Changing a minibinder against a HotDog domain-containing protein

The target is a HotDog domain-containing protein from Coniochaeta sp. 2T2.1.

Target sequence: MRTWLAGIIPHITFVSSTPQSKDQNATVTFRFAVQPEHSNGFGNLHGGCNSTLFDFCTSAVLGMVNEPGFFFWFGVSRQLNVTYLKPVPVGESVLIESELVHIGKRMAHIKGRMRSERNGVLLCTCEHDKVNTDTNML

Starting binder sequence: MMTPEERKKFRKKYANASDNELIEAVAELADLDDDEVKSFKKNINDLDDEDKYLILMFILANLIAFNEDKREEAKEVLKALAED

Computed backbone of the complex, before any changes:
Amino acid sequence: MRTWLAGIIPHITFVSSTPQSKDQNATVTFRFAVQPEHSNGFGNLHGGCNSTLFDFCTSAVLGMVNEPGFFFWFGVSRQLNVTYLKPVPVGESVLIESELVHIGKRMAHIKGRMRSERNGVLLCTCEHDKVNTDTNML
Amino acid sequence: MMTPEERKKFRKKYANASDNELIEAVAELADLDDDEVKSFKKNINDLDDEDKYLILMFILANLIAFNEDKREEAKEVLKALAED
Repeated sequence: MRTWLAGIIPHITFVSSTPQSKDQNATVTFRFAVQPEHSNGFGNLHGGCNSTLFDFCTSAVLGMVNEPGFFFWFGVSRQLNVTYLKPVPVGESVLIESELVHIGKRMAHIKGRMRSERNGVLLCTCEHDKVNTDTNML
Repeated sequence: MMTPEERKKFRKKYANASDNELIEAVAELADLDDDEVKSFKKNINDLDDEDKYLILMFILANLIAFNEDKREEAKEVLKALAED
């Protein structure tokens, strides 16, 4: 049985990243090509698939800053809020932009945006709070 | 937590793995079929090393978070990628 992730990987690509510095927040952007298997019954990206994409893509920004003892295992989600502004049709290519807004010893706050690649229209937003588990693992 | 035997098995498997072997391990843990693995390797080899690392971390983070039967092996692949 294929994992849900196996259905995503062939259609997701890396676009860009910016590093964390005192002048800018770390960001990472992925491109995702929406396939029929990701749709609801009406030709649009299923809401559950959408929120899972945000979960994965916003968590990935931690890979730019994590190290052993500090979000090494990407933490655990305490809150994931997705706001669906517009439908995401099958056949759409979207950019999923993740920004590490705040990170401390215990918690990270990450903002996500999904835009149409074709015309730049904002389709969905996400706020994702993750908690570091590394100190509890040792 | 993984058992001592599982940890030793996976650590031994990946201790001296090449970058290509680690890339293939990630694709196989994600259940990509043979054609998908070939396409994945082609796409990822067009990226510079920093960008390769980020896409591999995306996949590994998801395996660790959501795939219980792959979690412990995915953790060892992650350690190998992080060590150089």

All structures and effects here come from comparing computer predictions, and none is measured.

1. Problem: Does changing the binder's Ala30 to Gln (helix 2) and Leu63 to Asn (helix 4) make it stickier in the model? Solution: No, it is predicted to be less sticky than the parent, the best design so far. Both side chains become polar, but neither design docks reliably, so no contact explains the drop. The starting design remains the parent.

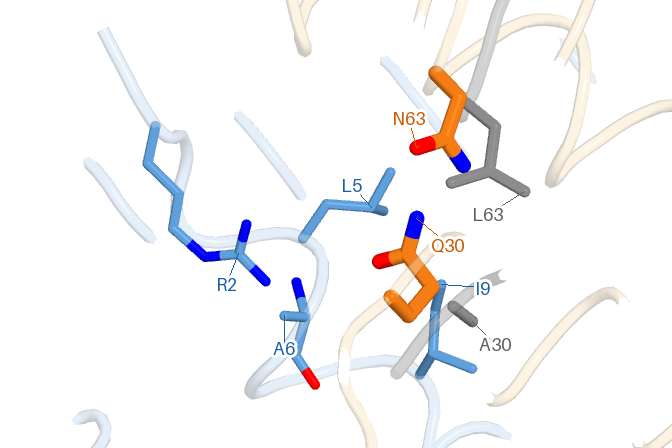
Ala30 to Gln and Leu63 to Asn near target Arg2, Leu5, Ala6 and Ile9, with old side chains gray, new ones orange and target residues blue. Throughout, dashed lines are the polar contacts of just the one model drawn; the text counts only contacts that most of the models share.

2. Problem: Would Leu63 to Tyr alone strengthen the binder's modelled grip? Solution: No, the predicted grip weakens. Tyrosine adds aromatic bulk to helix 4, but the binder's placement is still too uncertain to reveal a cause. Leu63 stays.

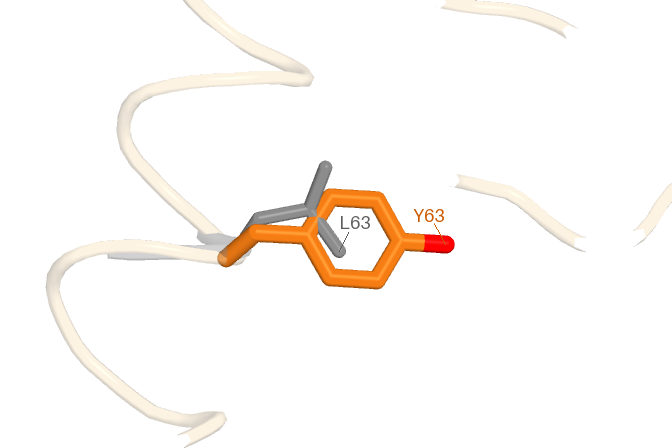
Leu63 to Tyr, with the old binder overlaid on the new pose.

3. Problem: Do Glu6 to Arg (helix 1) and Phe58 to Thr (helix 4) compromise predicted recognition of the target? Solution: No, computed recognition improves greatly. A credible pose emerges, with Thr58 nestled against target Phe56 and Ala60 and Arg6 making no lasting contact. The smaller threonine may let helix 4 settle where a ring would not fit, though neither change is tested alone. This mutant becomes the parent.

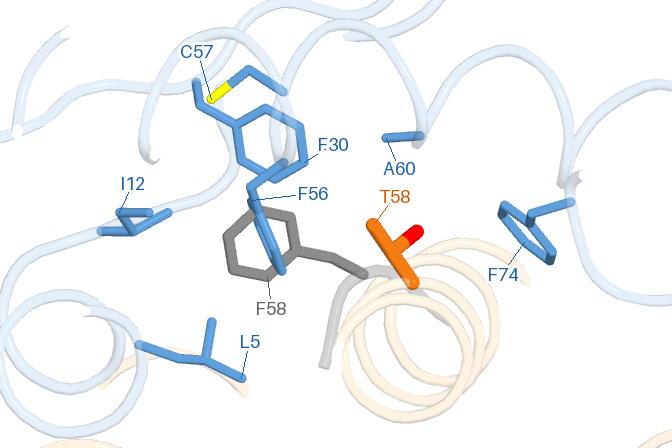
Phe58 to Thr among target residues including Phe30, Phe56, Ala60 and Phe74.

4. Problem: Should Arg6 to Lys with Lys75 to Ser (helix 5) be avoided? Solution: Yes, predicted binding drops sharply. Position 6 stays off the interface, and Ser75 touches target Trp73 as Lys75 does. Serine may cover that ring less well than lysine's long hydrocarbon stem, but the two changes cannot be separated. New contacts elsewhere, with target Pro10 and Val28, do not rescue the mutant.

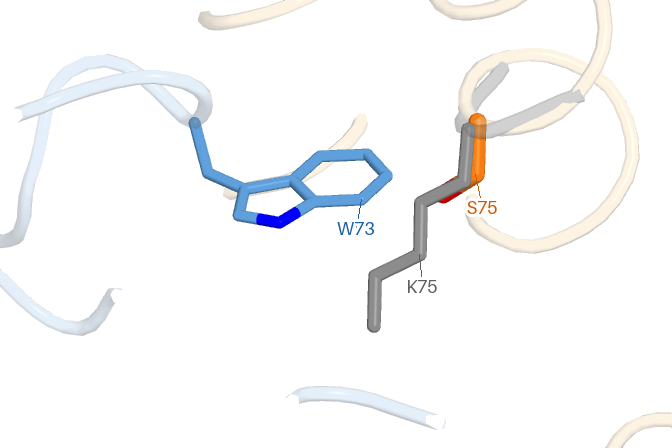
Lys75 to Ser beside target Trp73.

5. Problem: Does Ala65 to Glu, in helix 4, make the modelled binder stickier? Solution: Yes, it is predicted to be stickier. Alanine has no steady partner, whereas glutamate forms a salt bridge with target Lys130, hydrogen bonds to the side chain and backbone of target Ser77, and rests against target Val76. These gains appear to outweigh the nearby negative charge of target Asp55. Glu65 is carried forward.

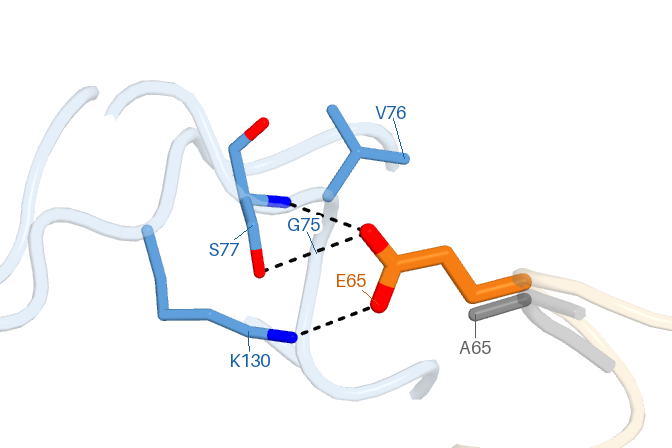
Ala65 to Glu with target Gly75, Val76, Ser77 and Lys130.

6. Problem: Would Arg7 to Phe, in helix 1, strengthen the computed grip? Solution: No, it is predicted to weaken greatly. Neither residue holds on to the target, yet contacts shift elsewhere. The binder gains packing on target Pro68 and Ala6, while its Leu32, Leu54 and Asn62 lose target Ile9, Met64 and Leu5, respectively. The effect seems indirect, perhaps through how helix 1 sits. Arg7 stays.

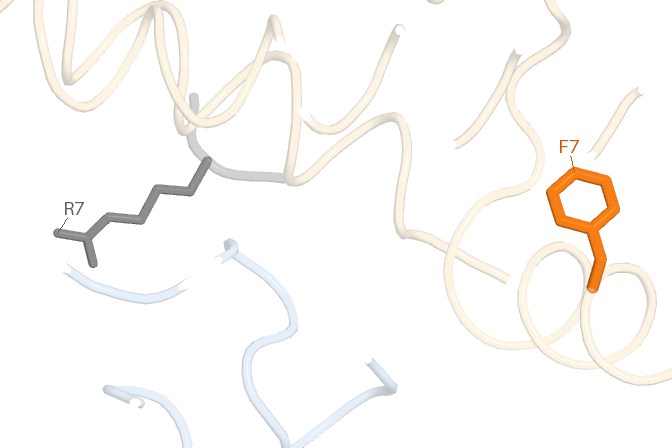
Arg7 to Phe, with the old binder superimposed on the new pose.

7. Problem: Does Ala30 to Pro, in helix 2, compromise modelled recognition? Solution: Yes, predicted recognition is severely compromised. Ala30 only grazes target Ala6 and Ile9, but with proline the binder no longer docks reliably. Proline cannot donate a backbone hydrogen bond, so it probably distorts the helix. The parent is unchanged.

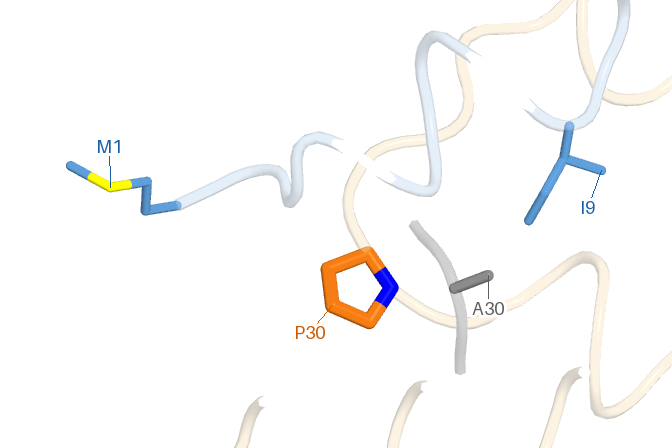
Ala30 to Pro near target Met1 and Ile9, with the mutant overlaid on the parent's pose.

8. Problem: Should Glu36 to Gln (helix 3) with Asn62 to Leu (helix 4) be avoided? Solution: No, the pair boosts predicted binding. Position 36 trades a salt bridge with target Arg2 for a hydrogen bond to the backbone of target Ala6, still touching target Pro10. Asn62 meets only target Leu5, while Leu62 also reaches target Asp55 and Phe56. Leucine plausibly suits this largely greasy spot, but either change could supply the gain. Both join the parent.

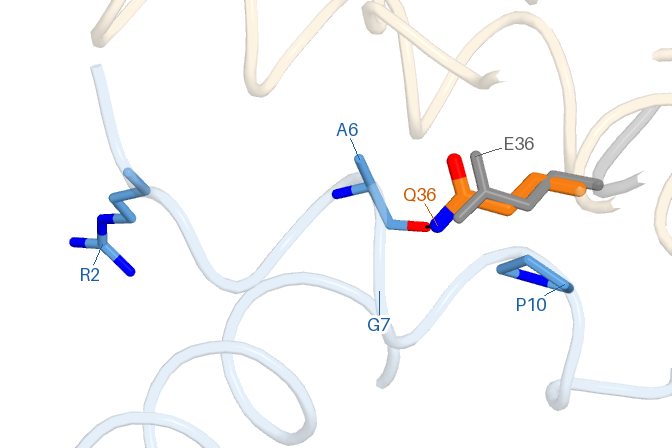
Glu36 to Gln with target Arg2, Ala6, Gly7 and Pro10.

9. Problem: Do Pro4 to Glu and Arg7 to Phe, both in helix 1, make the binder stickier in the model? Solution: No, it is predicted to be far less sticky. Neither position engages the target before or after. Binder Leu54 moves from target Met64 to Val28, and binder Lys79 loses target Phe72. Given mutant 6, Phe7 is the likelier cause. Neither change is kept.

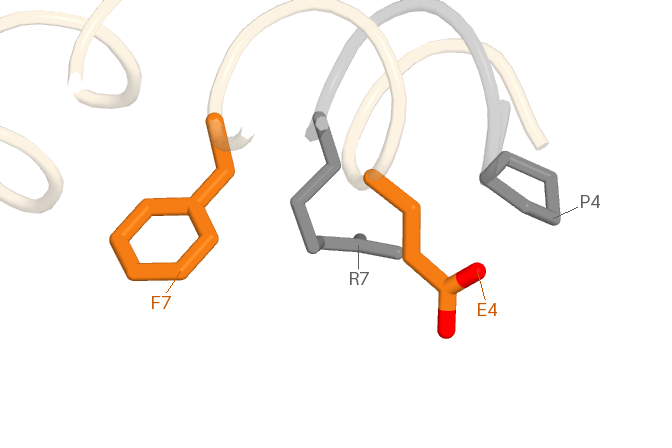
Pro4 to Glu and Arg7 to Phe, with the old binder overlaid on the new pose.

10. Problem: Would Phe66 to Gly, in helix 4, strengthen the modelled grip? Solution: No, the predicted grip is much weaker. The ring lies against target Arg2, a contact glycine cannot replace, and glycine also tends to loosen helices. The binder shifts, picking up contacts with target Phe14 and Phe74 but losing Leu54's hold on target Met64 and that of Leu78 and Lys79 on target Phe72. Phe66 may help set the pose, and it stays.

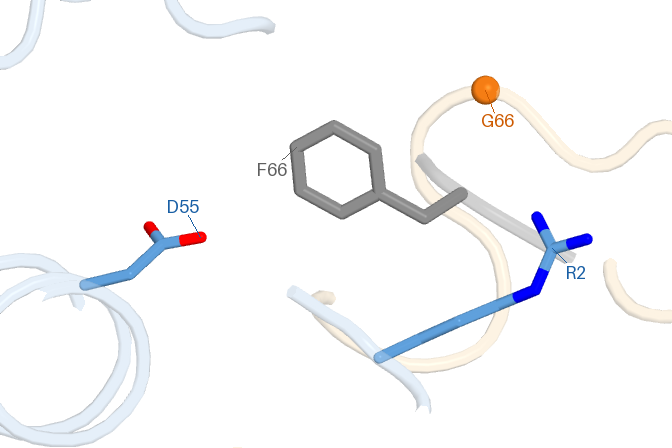
Phe66 to Gly beside target Arg2 and Asp55.

11. Problem: Do Lys38 to Glu and Phe40 to Met, both in helix 3, compromise computed recognition? Solution: No, predicted recognition is essentially unaffected. Position 38 has no steady partner with either charge. Met40 covers target Ile9 as Phe40 does, suggesting that a flexible hydrophobic chain can replace the ring. Binder Phe66 also reaches target Met1, but with no clear gain the parent stands.

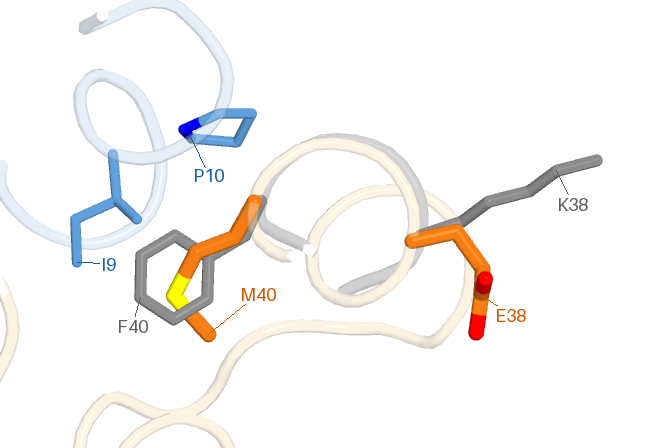
Phe40 to Met and Lys38 to Glu, with target Ile9 and Pro10.

12. Problem: Should Arg7 to Phe with Ser39 to Ala (helix 3) be avoided? Solution: Yes, predicted binding falls steeply. Ala39 still touches target Pro10 but lacks the hydroxyl that hydrogen bonds to its backbone. Phe7 again makes no contact, and because it is costly alone in mutant 6, the price of the lost bond is unknown. Both changes are discarded.

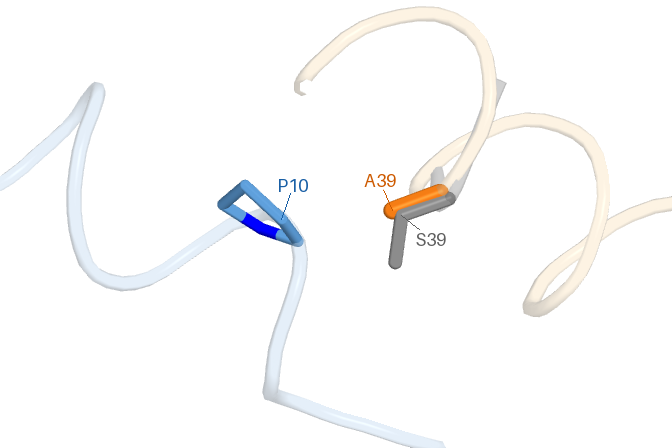
Ser39 to Ala beside target Pro10.

13. Problem: Does Arg71 to Tyr, in helix 5, make the modelled binder stickier? Solution: No, it is predicted to be much less sticky. Neither side chain has a steady target partner. Elsewhere, binder Gln36 loses its hydrogen bond to the backbone of target Ala6, but that hardly explains so large a drop. Arg71 stays.

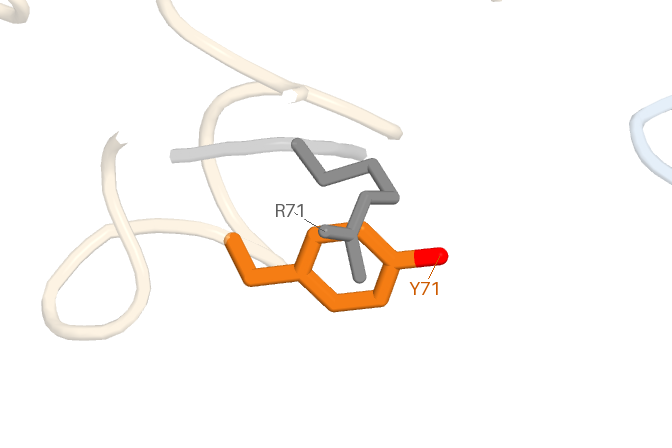
Arg71 to Tyr, with no target residue close enough to show.

14. Problem: Would Leu32 to Phe (the loop after helix 2) with Asp51 to Gly (helix 4) strengthen the computed grip? Solution: No, the predicted grip weakens. Phe32 keeps leucine's contacts with target Ala6 and Ile9 and adds target Pro10, while Gly51 only brushes target Phe14, against which Asp51 rests. Binder Glu50 gains a hydrogen bond to target Ser17. However, binder Asn43 loses its bond to the backbone of target Ile12 and its contact with target Thr13, and binder Leu63 leaves target Leu5. Either the added bulk or the flexible glycine could be responsible, and neither is kept.

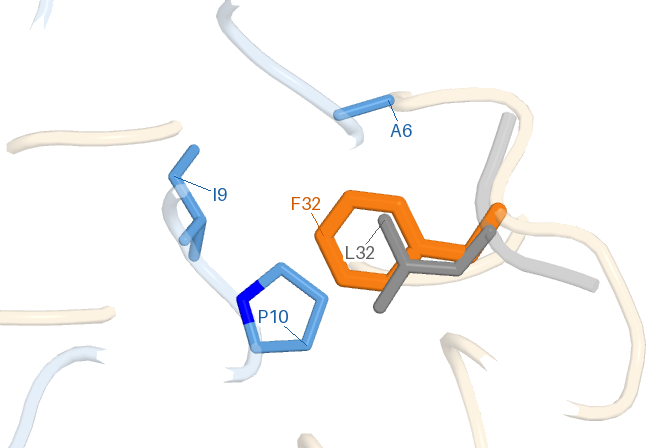
Leu32 to Phe with target Ala6, Ile9 and Pro10.

15. Problem: Does Ala61 to Ser, in helix 4, compromise modelled recognition? Solution: No, predicted recognition is about the same. Both small side chains sit against target Phe74, and the added hydroxyl finds no hydrogen bond partner on the target. The parent keeps Ala61.

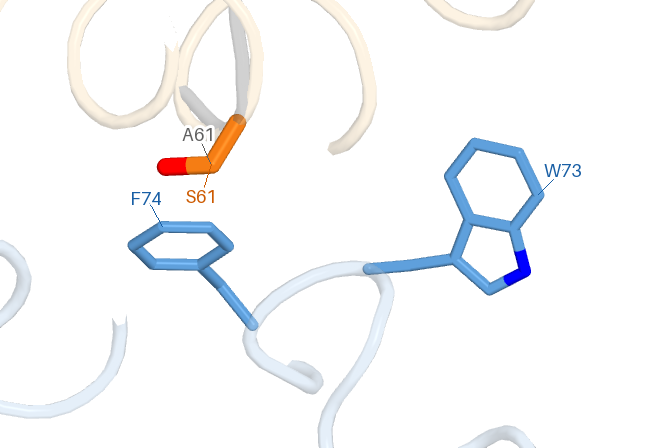
Ala61 to Ser near target Trp73 and Phe74.

16. Problem: Should Asp51 to Thr be avoided? Solution: Not necessarily; it is predicted to be neutral. Threonine rests on target Phe14 as aspartate does, so this helix 4 position appears not to need a negative charge. With nothing gained, Asp51 stays.

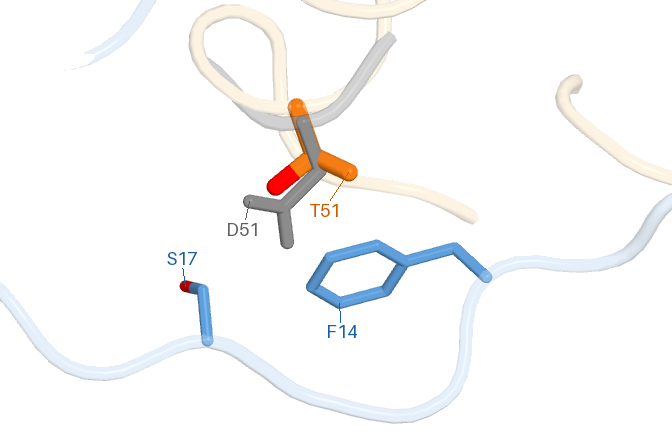
Asp51 to Thr with target Phe14 and Ser17.

17. Problem: Do Ile59 to Ala and Ala61 to Ser, both in helix 4, make the binder stickier in the model? Solution: No, it is predicted to be far less sticky. Ile59 fits against target Ile9 and Phe56, which alanine scarcely reaches. Ser61 retains the contact with target Phe74 and is neutral alone in mutant 15, so lost hydrophobic packing at position 59 is the likely cause. The parent stands.

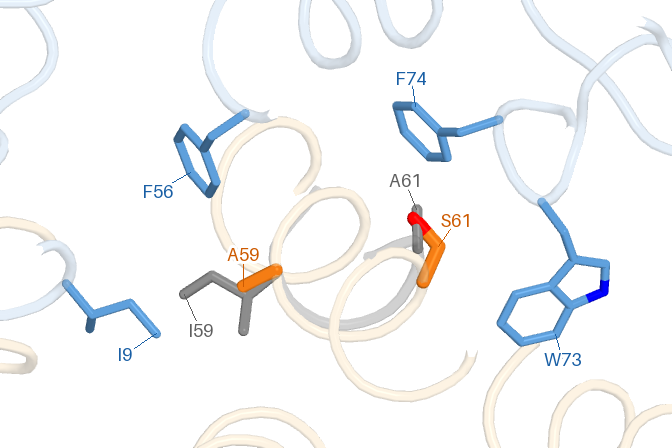
Ile59 to Ala and Ala61 to Ser with target Ile9, Phe56, Trp73 and Phe74.

18. Problem: Would Arg7 to Phe with Phe40 to Met strengthen the modelled grip? Solution: No, the predicted grip weakens greatly. Met40 preserves the contact with target Ile9 and Phe7 makes none, while binder Lys79 loses target Phe72 and Trp73. Since Met40 is tolerated in mutant 11, suspicion again falls on Phe7. Neither change is kept.

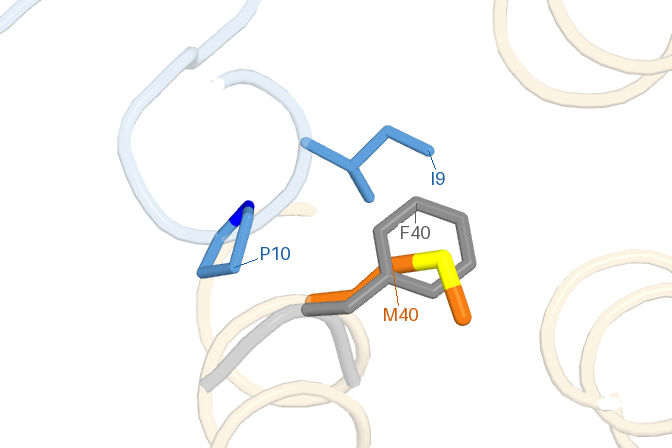
Phe40 to Met beside target Ile9 and Pro10.

The best design overall is mutant 8, which has a confidently modelled interface and is predicted to bind far better than the starting design. It carries Glu6 to Arg, Glu36 to Gln, Phe58 to Thr, Asn62 to Leu and Ala65 to Glu.

Final binder sequence: MMTPERRKKFRKKYANASDNELIEAVAELADLDDDQVKSFKKNINDLDDEDKYLILMTILALLIEFNEDKREEAKEVLKALAED

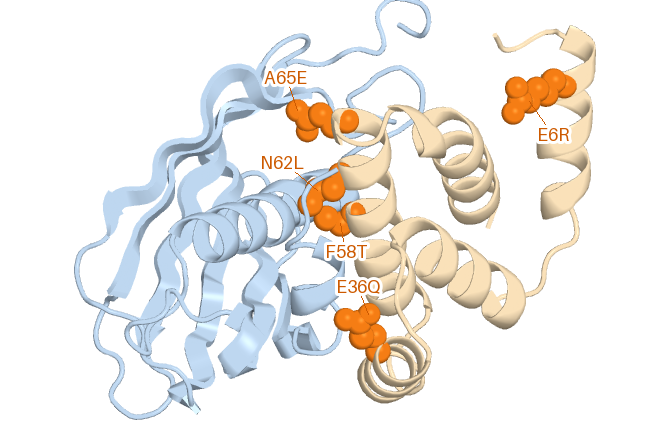
The final complex, with the target pale blue, the binder pale orange and side chains that differ from the start as orange spheres.

The predictions favor a binder whose helix 4 fits closely against the target's hydrophobic surface. That means a compact Thr58 against target Phe56 and Ala60, larger nonpolar Ile59 and Leu62 against target Leu5, Ile9 and Phe56, and a small residue at 61 beside target Phe74. Phe66 covers target Arg2, and the binder's Lys75, Leu78 and Lys79 lie along the rings of target Phe72 and Trp73.

The favored polar groups have specific partners. Glu65, the one gain traced to a single change, meets target Ser77 and Lys130. The binder's Gln36, Ser39 and Asn43 hydrogen bond to the target backbone at Ala6, Pro10 and Ile12, though their separate contributions are untested. Binder position 40 appears to accept Phe or Met, and position 51 Asp or Thr.

The predictions argue against stripping the side chain at binder position 59 or 66, placing proline in helix 2 at position 30, and replacing Arg7 with Phe or Arg71 with Tyr, even though neither arginine steadily touches the target.